# Substitutions in a minibinder against general stress protein 13

The target was general stress protein 13 from Lactobacillales.

Target sequence: MKIGDKLKGVITGIKPYGAFVSLENGTTGLIHISEIKTGYIDNIYNTLKVDQDVLVQVVDFDEFTQKASLSLRTLEEEKIKFLIATVSQIVD

Starting minibinder: SAVERLIKRFGFGASPIMSRAVQIAADRLGEEKFERLMEKIDRDDHRFKRLLVAEERKLDPDAGEGDEEAEVEILADILAKVIDKVLS

All structures, and all gains, losses and ties in binding, were computed rather than measured.

## Step 1: S15I and E56Q

For the S15I/E56Q variant, predicted binding deteriorated, and the starting design remained the parent. Binder loop residue S15 had hydrogen-bonded to the backbone of target P16, while E56 in helix 4 lay against target Y17 and hydrogen-bonded to H32. The variant could not be placed reliably. Isoleucine lacks serine's hydroxyl and glutamine lacks glutamate's charge, so either could have been responsible.

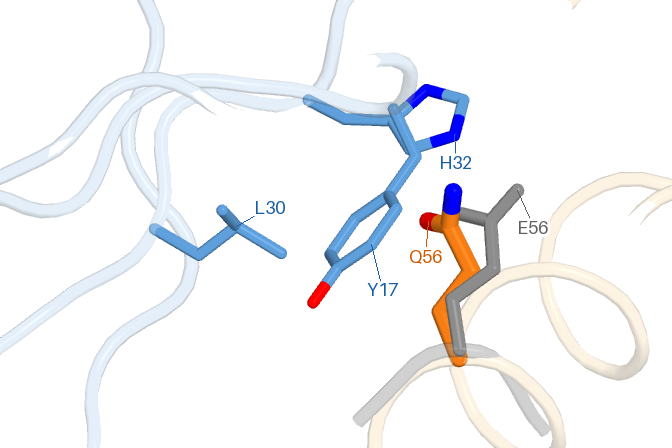
E56Q on the parent's pose near target Y17, L30 and H32, with the old side chain gray, the new one orange and target residues blue. Throughout, dashed lines are the polar contacts of just the one model drawn; some don't hold up in repeat predictions, and the text doesn't count them.

## Step 2: E71K

E71K gave a worse predicted binder and was dropped. In helix 5, E71 had only grazed target P16, yet the variant had no dependable binding mode. That contact did not explain the loss, although the new positive charge may have been repelled by target K15.

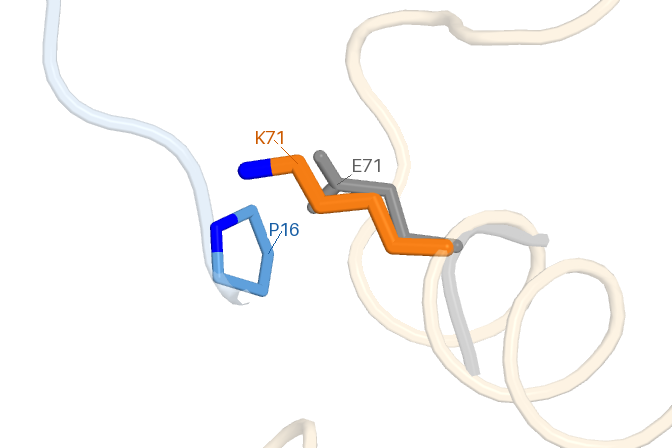
E71K on the parent's pose, with target P16.

## Step 3: R57L

The R57L mutant looked like an improvement in the model and became the parent. In helix 4, arginine's hydrogen bond to target S69 gave way to leucine packing against target L30 and K67. An uncharged side chain probably suited this patch of leucine and lysine better. Binder F12 also reached target H32 and binder R50 formed a salt bridge with target D60, while binder K49 loosened its hold on target S34 and E35.

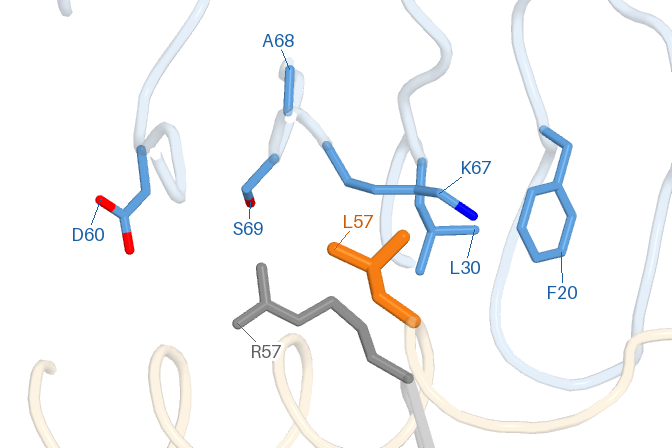
R57L with target F20, L30, D60, K67, A68 and S69.

## Step 4: E71M

The E71M variant was predicted to bind about as tightly as the parent and was not kept. Methionine rested on target P16, but binder L75 lost its contact there, apparently an even trade. Position 71 thus did not seem to require a negative charge.

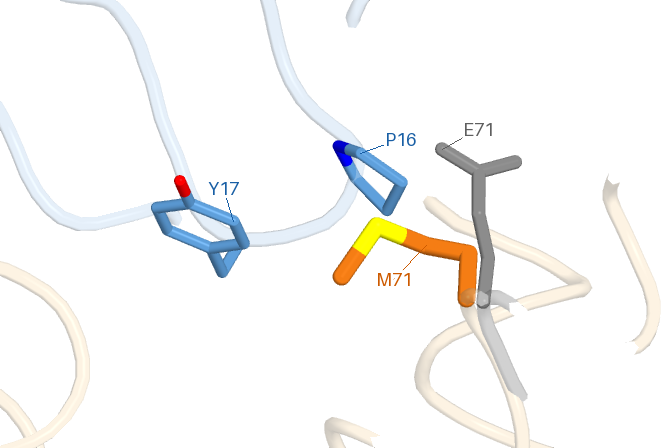
E71M with target P16 and Y17.

## Step 5: F12L and E56V

Variant F12L/E56V was predicted to be strongly affinity-lowering and was discarded. Binder loop residue F12 had covered target H32 and I33, and E56 had engaged target Y17 and H32. No credible complex emerged. The pair removed both an aromatic ring and a hydrogen-bonding group from around H32, and their effects could not be separated.

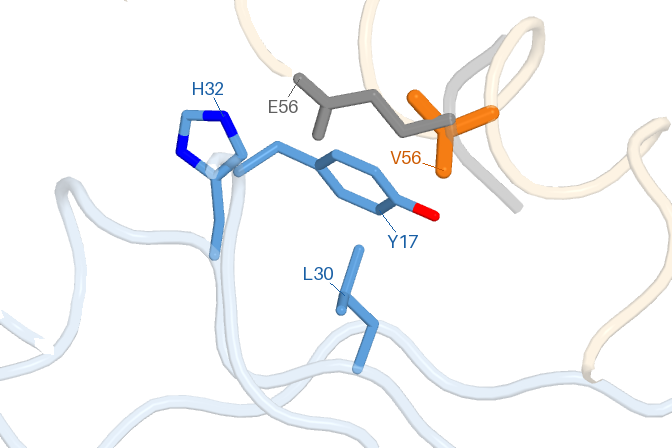
E56V on the parent's pose, with target Y17, L30 and H32.

## Step 6: D62Q

For the D62Q variant, binding probably persisted unchanged, and the parent was retained. The binder's loop aspartate had merely brushed target K15, and glutamine made no lasting contact, so little appeared to depend on this charge.

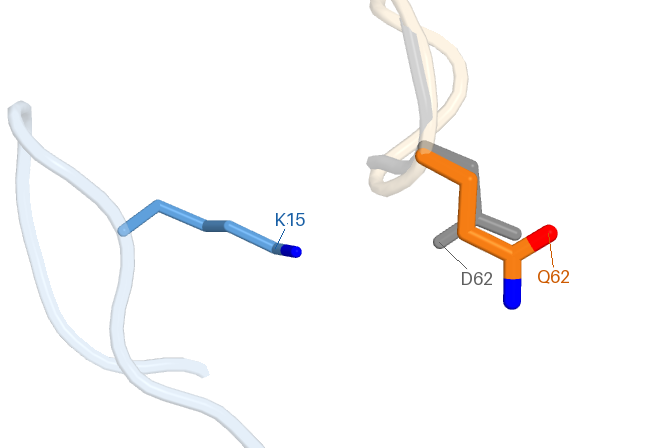
Binder D62Q with target K15.

## Step 7: I17T

I17T brought no appreciable change in predicted binding and was not adopted. Both residues packed against target P16 from helix 2. Threonine is branched like isoleucine and apparently kept enough nonpolar surface to meet the proline ring.

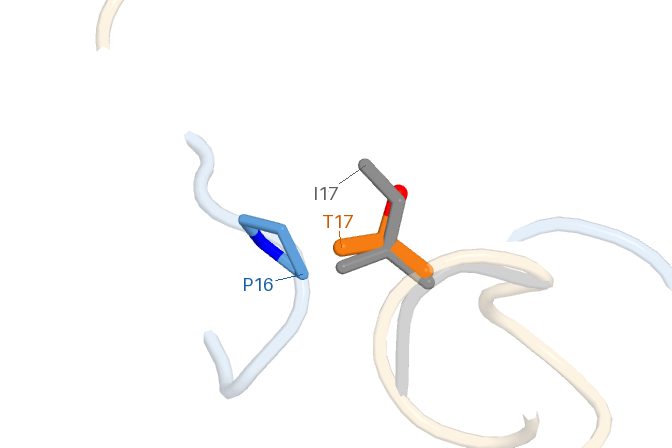
Binder I17T with target P16.

## Step 8: E56D

The E56D mutant looked like a large setback in the model and was rejected. The variant could not be positioned with confidence. Aspartate keeps the charge but is a methylene shorter, which suggested that glutamate's reach to target Y17 and H32 mattered. Aspartate's poorer fit to a helix may also have contributed.

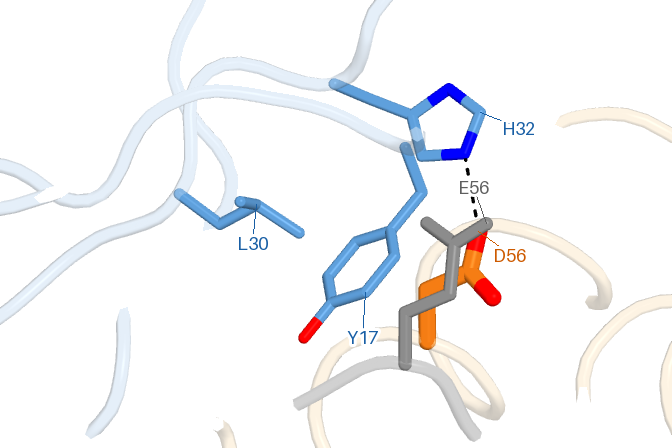
E56D on the parent's pose, with target Y17, L30 and H32.

## Step 9: L57Y

The L57Y variant was computed to bind about as tightly as the parent, so leucine stayed. Tyrosine kept the packing on target L30 and K67, extended it to F20, G29 and A68, and hydrogen-bonded to the backbone of L30 and A68. The site had room for a ring, but the added contacts brought no evident benefit.

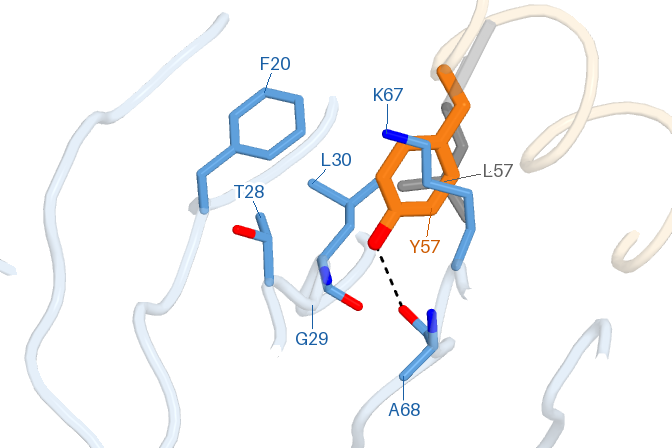
L57Y with target F20, T28, G29, L30, K67 and A68.

## Step 10: E56W

Variant E56W was classed as affinity-lowering in the predictions and was set aside. Tryptophan spread across target Y17, L30 and H32 but lacked glutamate's hydrogen bond to H32. Binder F10 and K49 gained contacts around H32, while binder S15 lost its bond to the target P16 backbone. Bulk apparently could not replace a long, acidic side chain here.

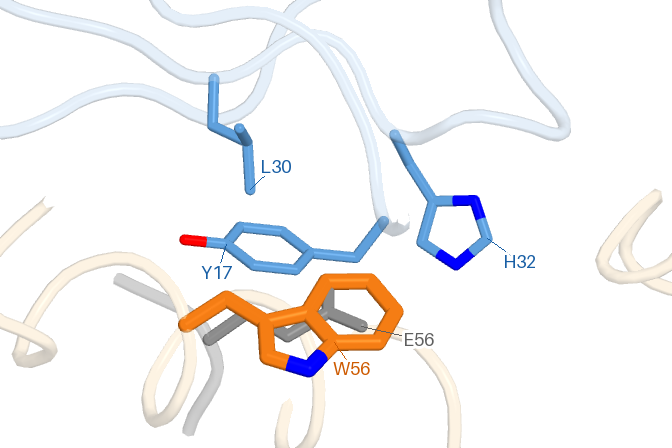
E56W with target Y17, L30 and H32.

## Step 11: F12Y and A54R

For the F12Y/A54R variant, predicted binding improved, and both substitutions were carried forward. Binder Y12 kept the ring's packing on target H32 and I33 and added a hydrogen bond to H32. In helix 4, where alanine had made no stable contact, R54 formed a salt bridge with target D60, hydrogen-bonded to the F61 backbone and lay against D62.

Binder K49 regained its hold on target S34 and E35, while binder A14 lost its contact with target I33 and its backbone bond to I44. Both substitutions added plausible polar interactions, and neither could be credited alone.

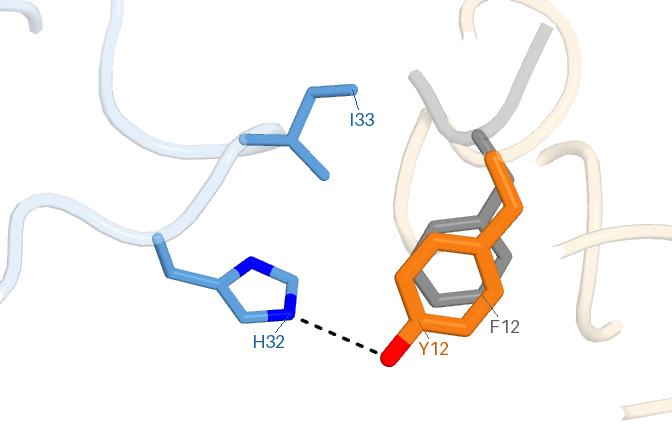
F12Y with target H32 and I33.

## Step 12: K49Q and R54K

K49Q with R54K gave a worse predicted binder, and the parent stood. In helix 4, Q49 kept the hydrogen bond to target S34 but not the salt bridge to E35. K54 only skimmed target D62, without arginine's links to D60 and F61, perhaps because lysine lacks the broad guanidinium group. Binder Y12 also lost its bond to target H32. Either substitution could have caused the decline.

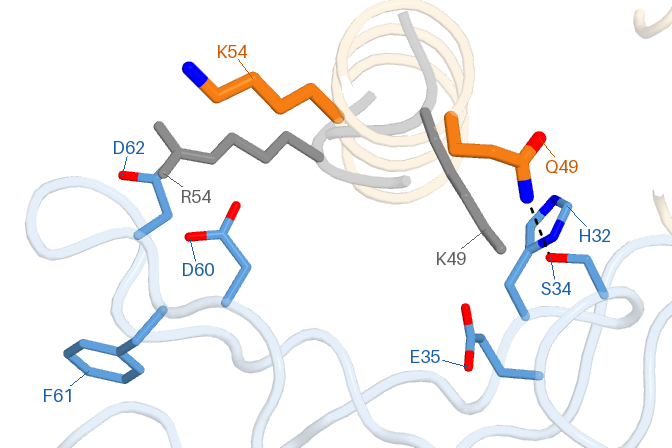
K49Q and R54K with target H32, S34, E35, D60, F61 and D62.

## Step 13: F34M and L52A

The F34M/L52A mutant looked about even with the parent in the model and was not kept. Binder position 34, in helix 3, made no persistent target contact with either residue. L52 in helix 4 had only a glancing contact with target H32, which alanine gave up. Both appeared peripheral to the interface.

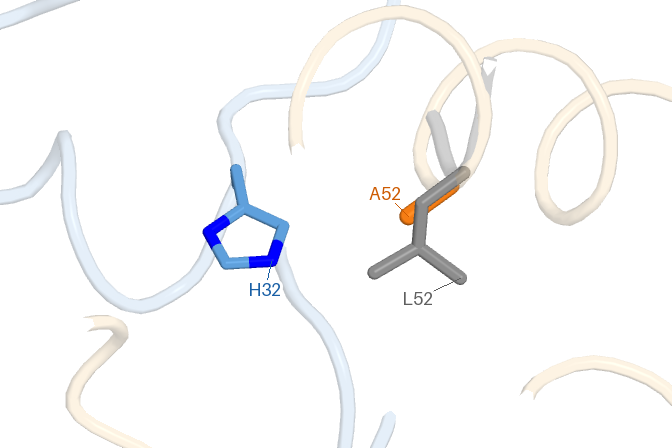
L52A with target H32.

## Step 14: A26G and V53T

The A26G/V53T variant was predicted to bind far less tightly than the parent and was discarded. In helix 4, V53 had nestled against target L30, H32 and S69, whereas threonine made no sustained contact. The pose shifted, and binder R54 and L57 lost their hydrogen bonds to target F61 and K67. A hydroxyl may have been costly in this packed site, but glycine at position 26, which did not contact the target, could also have destabilized helix 2.

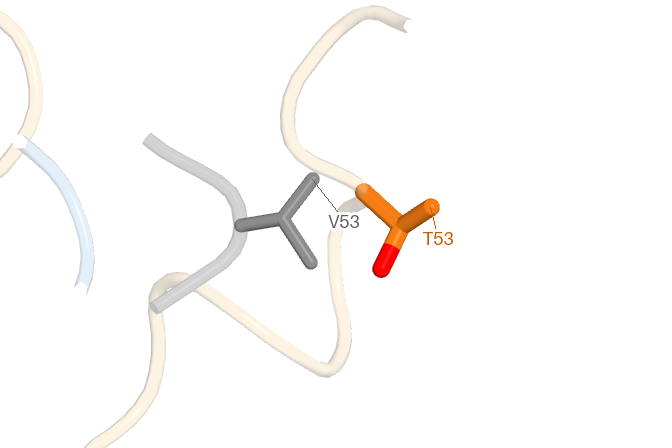
V53T, with the parent binder laid onto the variant's pose and no target residue close enough to draw.

## Step 15: R50I and P61E

Variant R50I/P61E was predicted to be affinity-preserving and was not adopted. Isoleucine in helix 4 packed against target D60 as arginine had. Binder loop residue E61 kept the backbone hydrogen bond to target K15, added a bond to target T12 and touched F20. These gains may have been offset as binder A14, L59 and E71 lost contact with target I41, Y17 and P16, respectively.

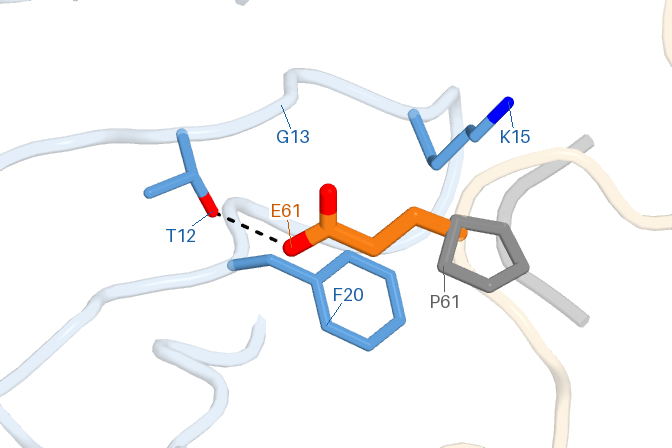
P61E with target T12, G13, K15 and F20.

## Step 16: R54G

For the R54G variant, predicted binding deteriorated sharply, and arginine was retained. Glycine removed the side chain that had engaged target D60, F61 and D62, and no trustworthy pose was found. Because earlier designs had docked with alanine here, weakening of helix 4 by glycine probably added to the loss.

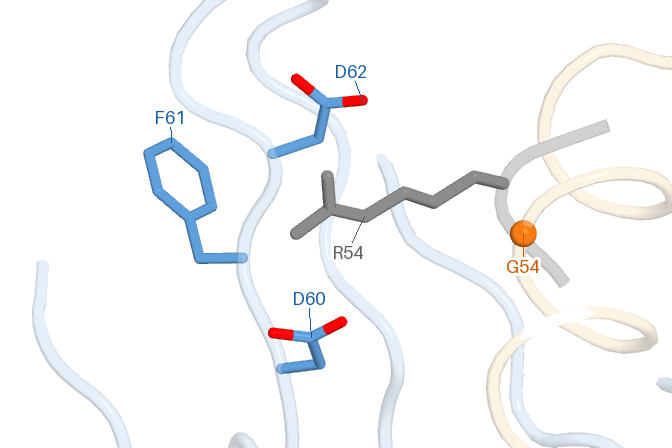
R54G with target D60, F61 and D62.

## Step 17: L57N

L57N left predicted binding essentially unchanged and was not carried forward. Asparagine gave up leucine's packing on target L30, kept the contacts with G29 and K67, and hydrogen-bonded to the A68 backbone. Elsewhere, binder E71 traded packing on target P16 for a salt bridge with K15. Together with L57Y, this suggested that the site accepted varied uncharged residues.

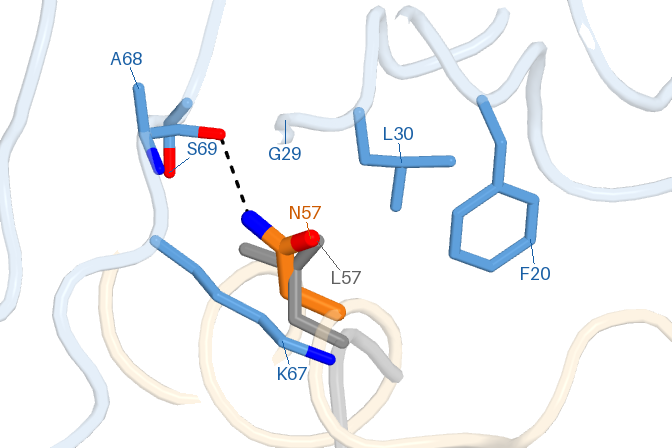
L57N with target F20, G29, L30, K67, A68 and S69.

## Step 18: F10L and K49Y

The F10L/K49Y mutant looked like a tie in the model, and the parent was kept. Binder F10 in helix 1 had packed on target H32, and K49 had engaged target H32, S34 and E35. Both replacements touched this area only lightly. New contacts, including binder Y12 with target Y17 and binder E71 with target K15, may have compensated. The salt bridge to E35 therefore seemed dispensable in this setting.

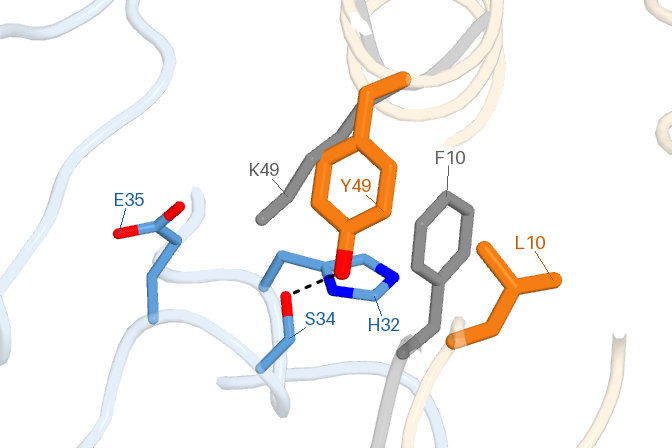
F10L and K49Y with target H32, S34 and E35.

## Step 19: G11R

The G11R variant was predicted to bind more tightly than the parent and was adopted. The binder's loop glycine had scarcely reached target I33, whereas arginine lay along target S34 and hydrogen-bonded to the T38 backbone. This longer reach probably outweighed the packing lost between binder S15 and target P16 and between binder K49 and target E35.

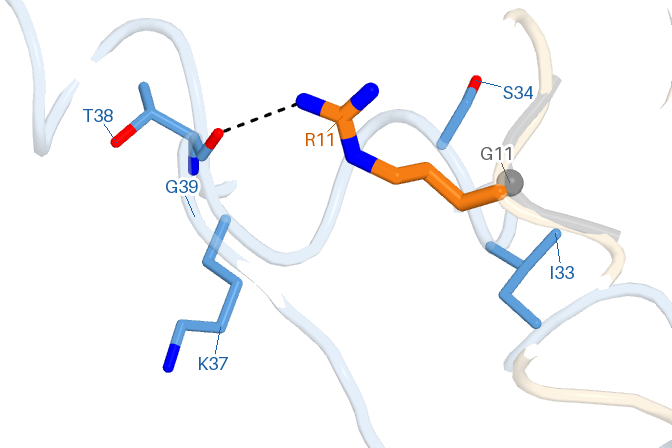
G11R with target I33, S34, K37, T38 and G39.

## Final design and target preferences

The best design combined G11R, F12Y, A54R and R57L. It had a confidently modelled interface and was predicted to bind far better than the starting design.

Final sequence: SAVERLIKRFRYGASPIMSRAVQIAADRLGEEKFERLMEKIDRDDHRFKRLLVREELKLDPDAGEGDEEAEVEILADILAKVIDKVLS

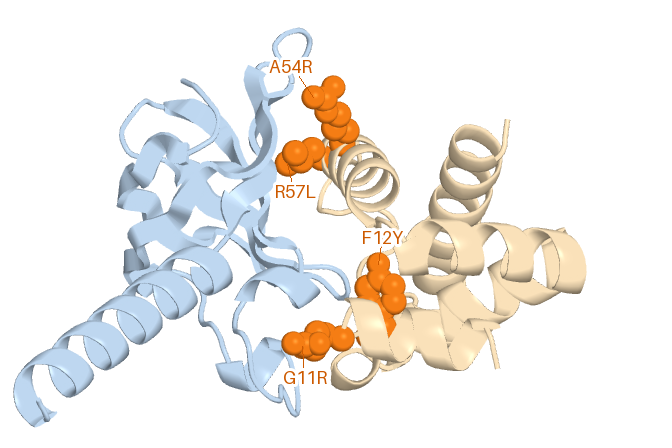
The final complex, with the target pale blue, the binder pale orange and side chains that differ from the start as orange spheres.

The predictions favored a binder that laid helix 4 across the target's strands. Position 54 was best served by arginine, facing the acidic D60 and D62 of the target. Position 56, beside target Y17 and H32, favored glutamate over both shorter and bulkier residues, although its hydrogen bond to H32 was not seen in the final model. Position 57 favored leucine over arginine near target L30 and K67, with tyrosine and asparagine doing about as well as leucine. Valine at 53 appeared worth keeping, though it was never changed alone.

In the loop after helix 1, the predictions favored arginine at 11, reaching the target T38 backbone, and were consistent with an aromatic residue at 12 over target H32 and I33. Binder S15, I17, M18 and L75 gathered around target P16 and Y17, where modest changes at 17 and 71 were tolerated. The predictions argued against lysine at 71 and glycine in place of helical residues, and they did not reward added contacts for their own sake.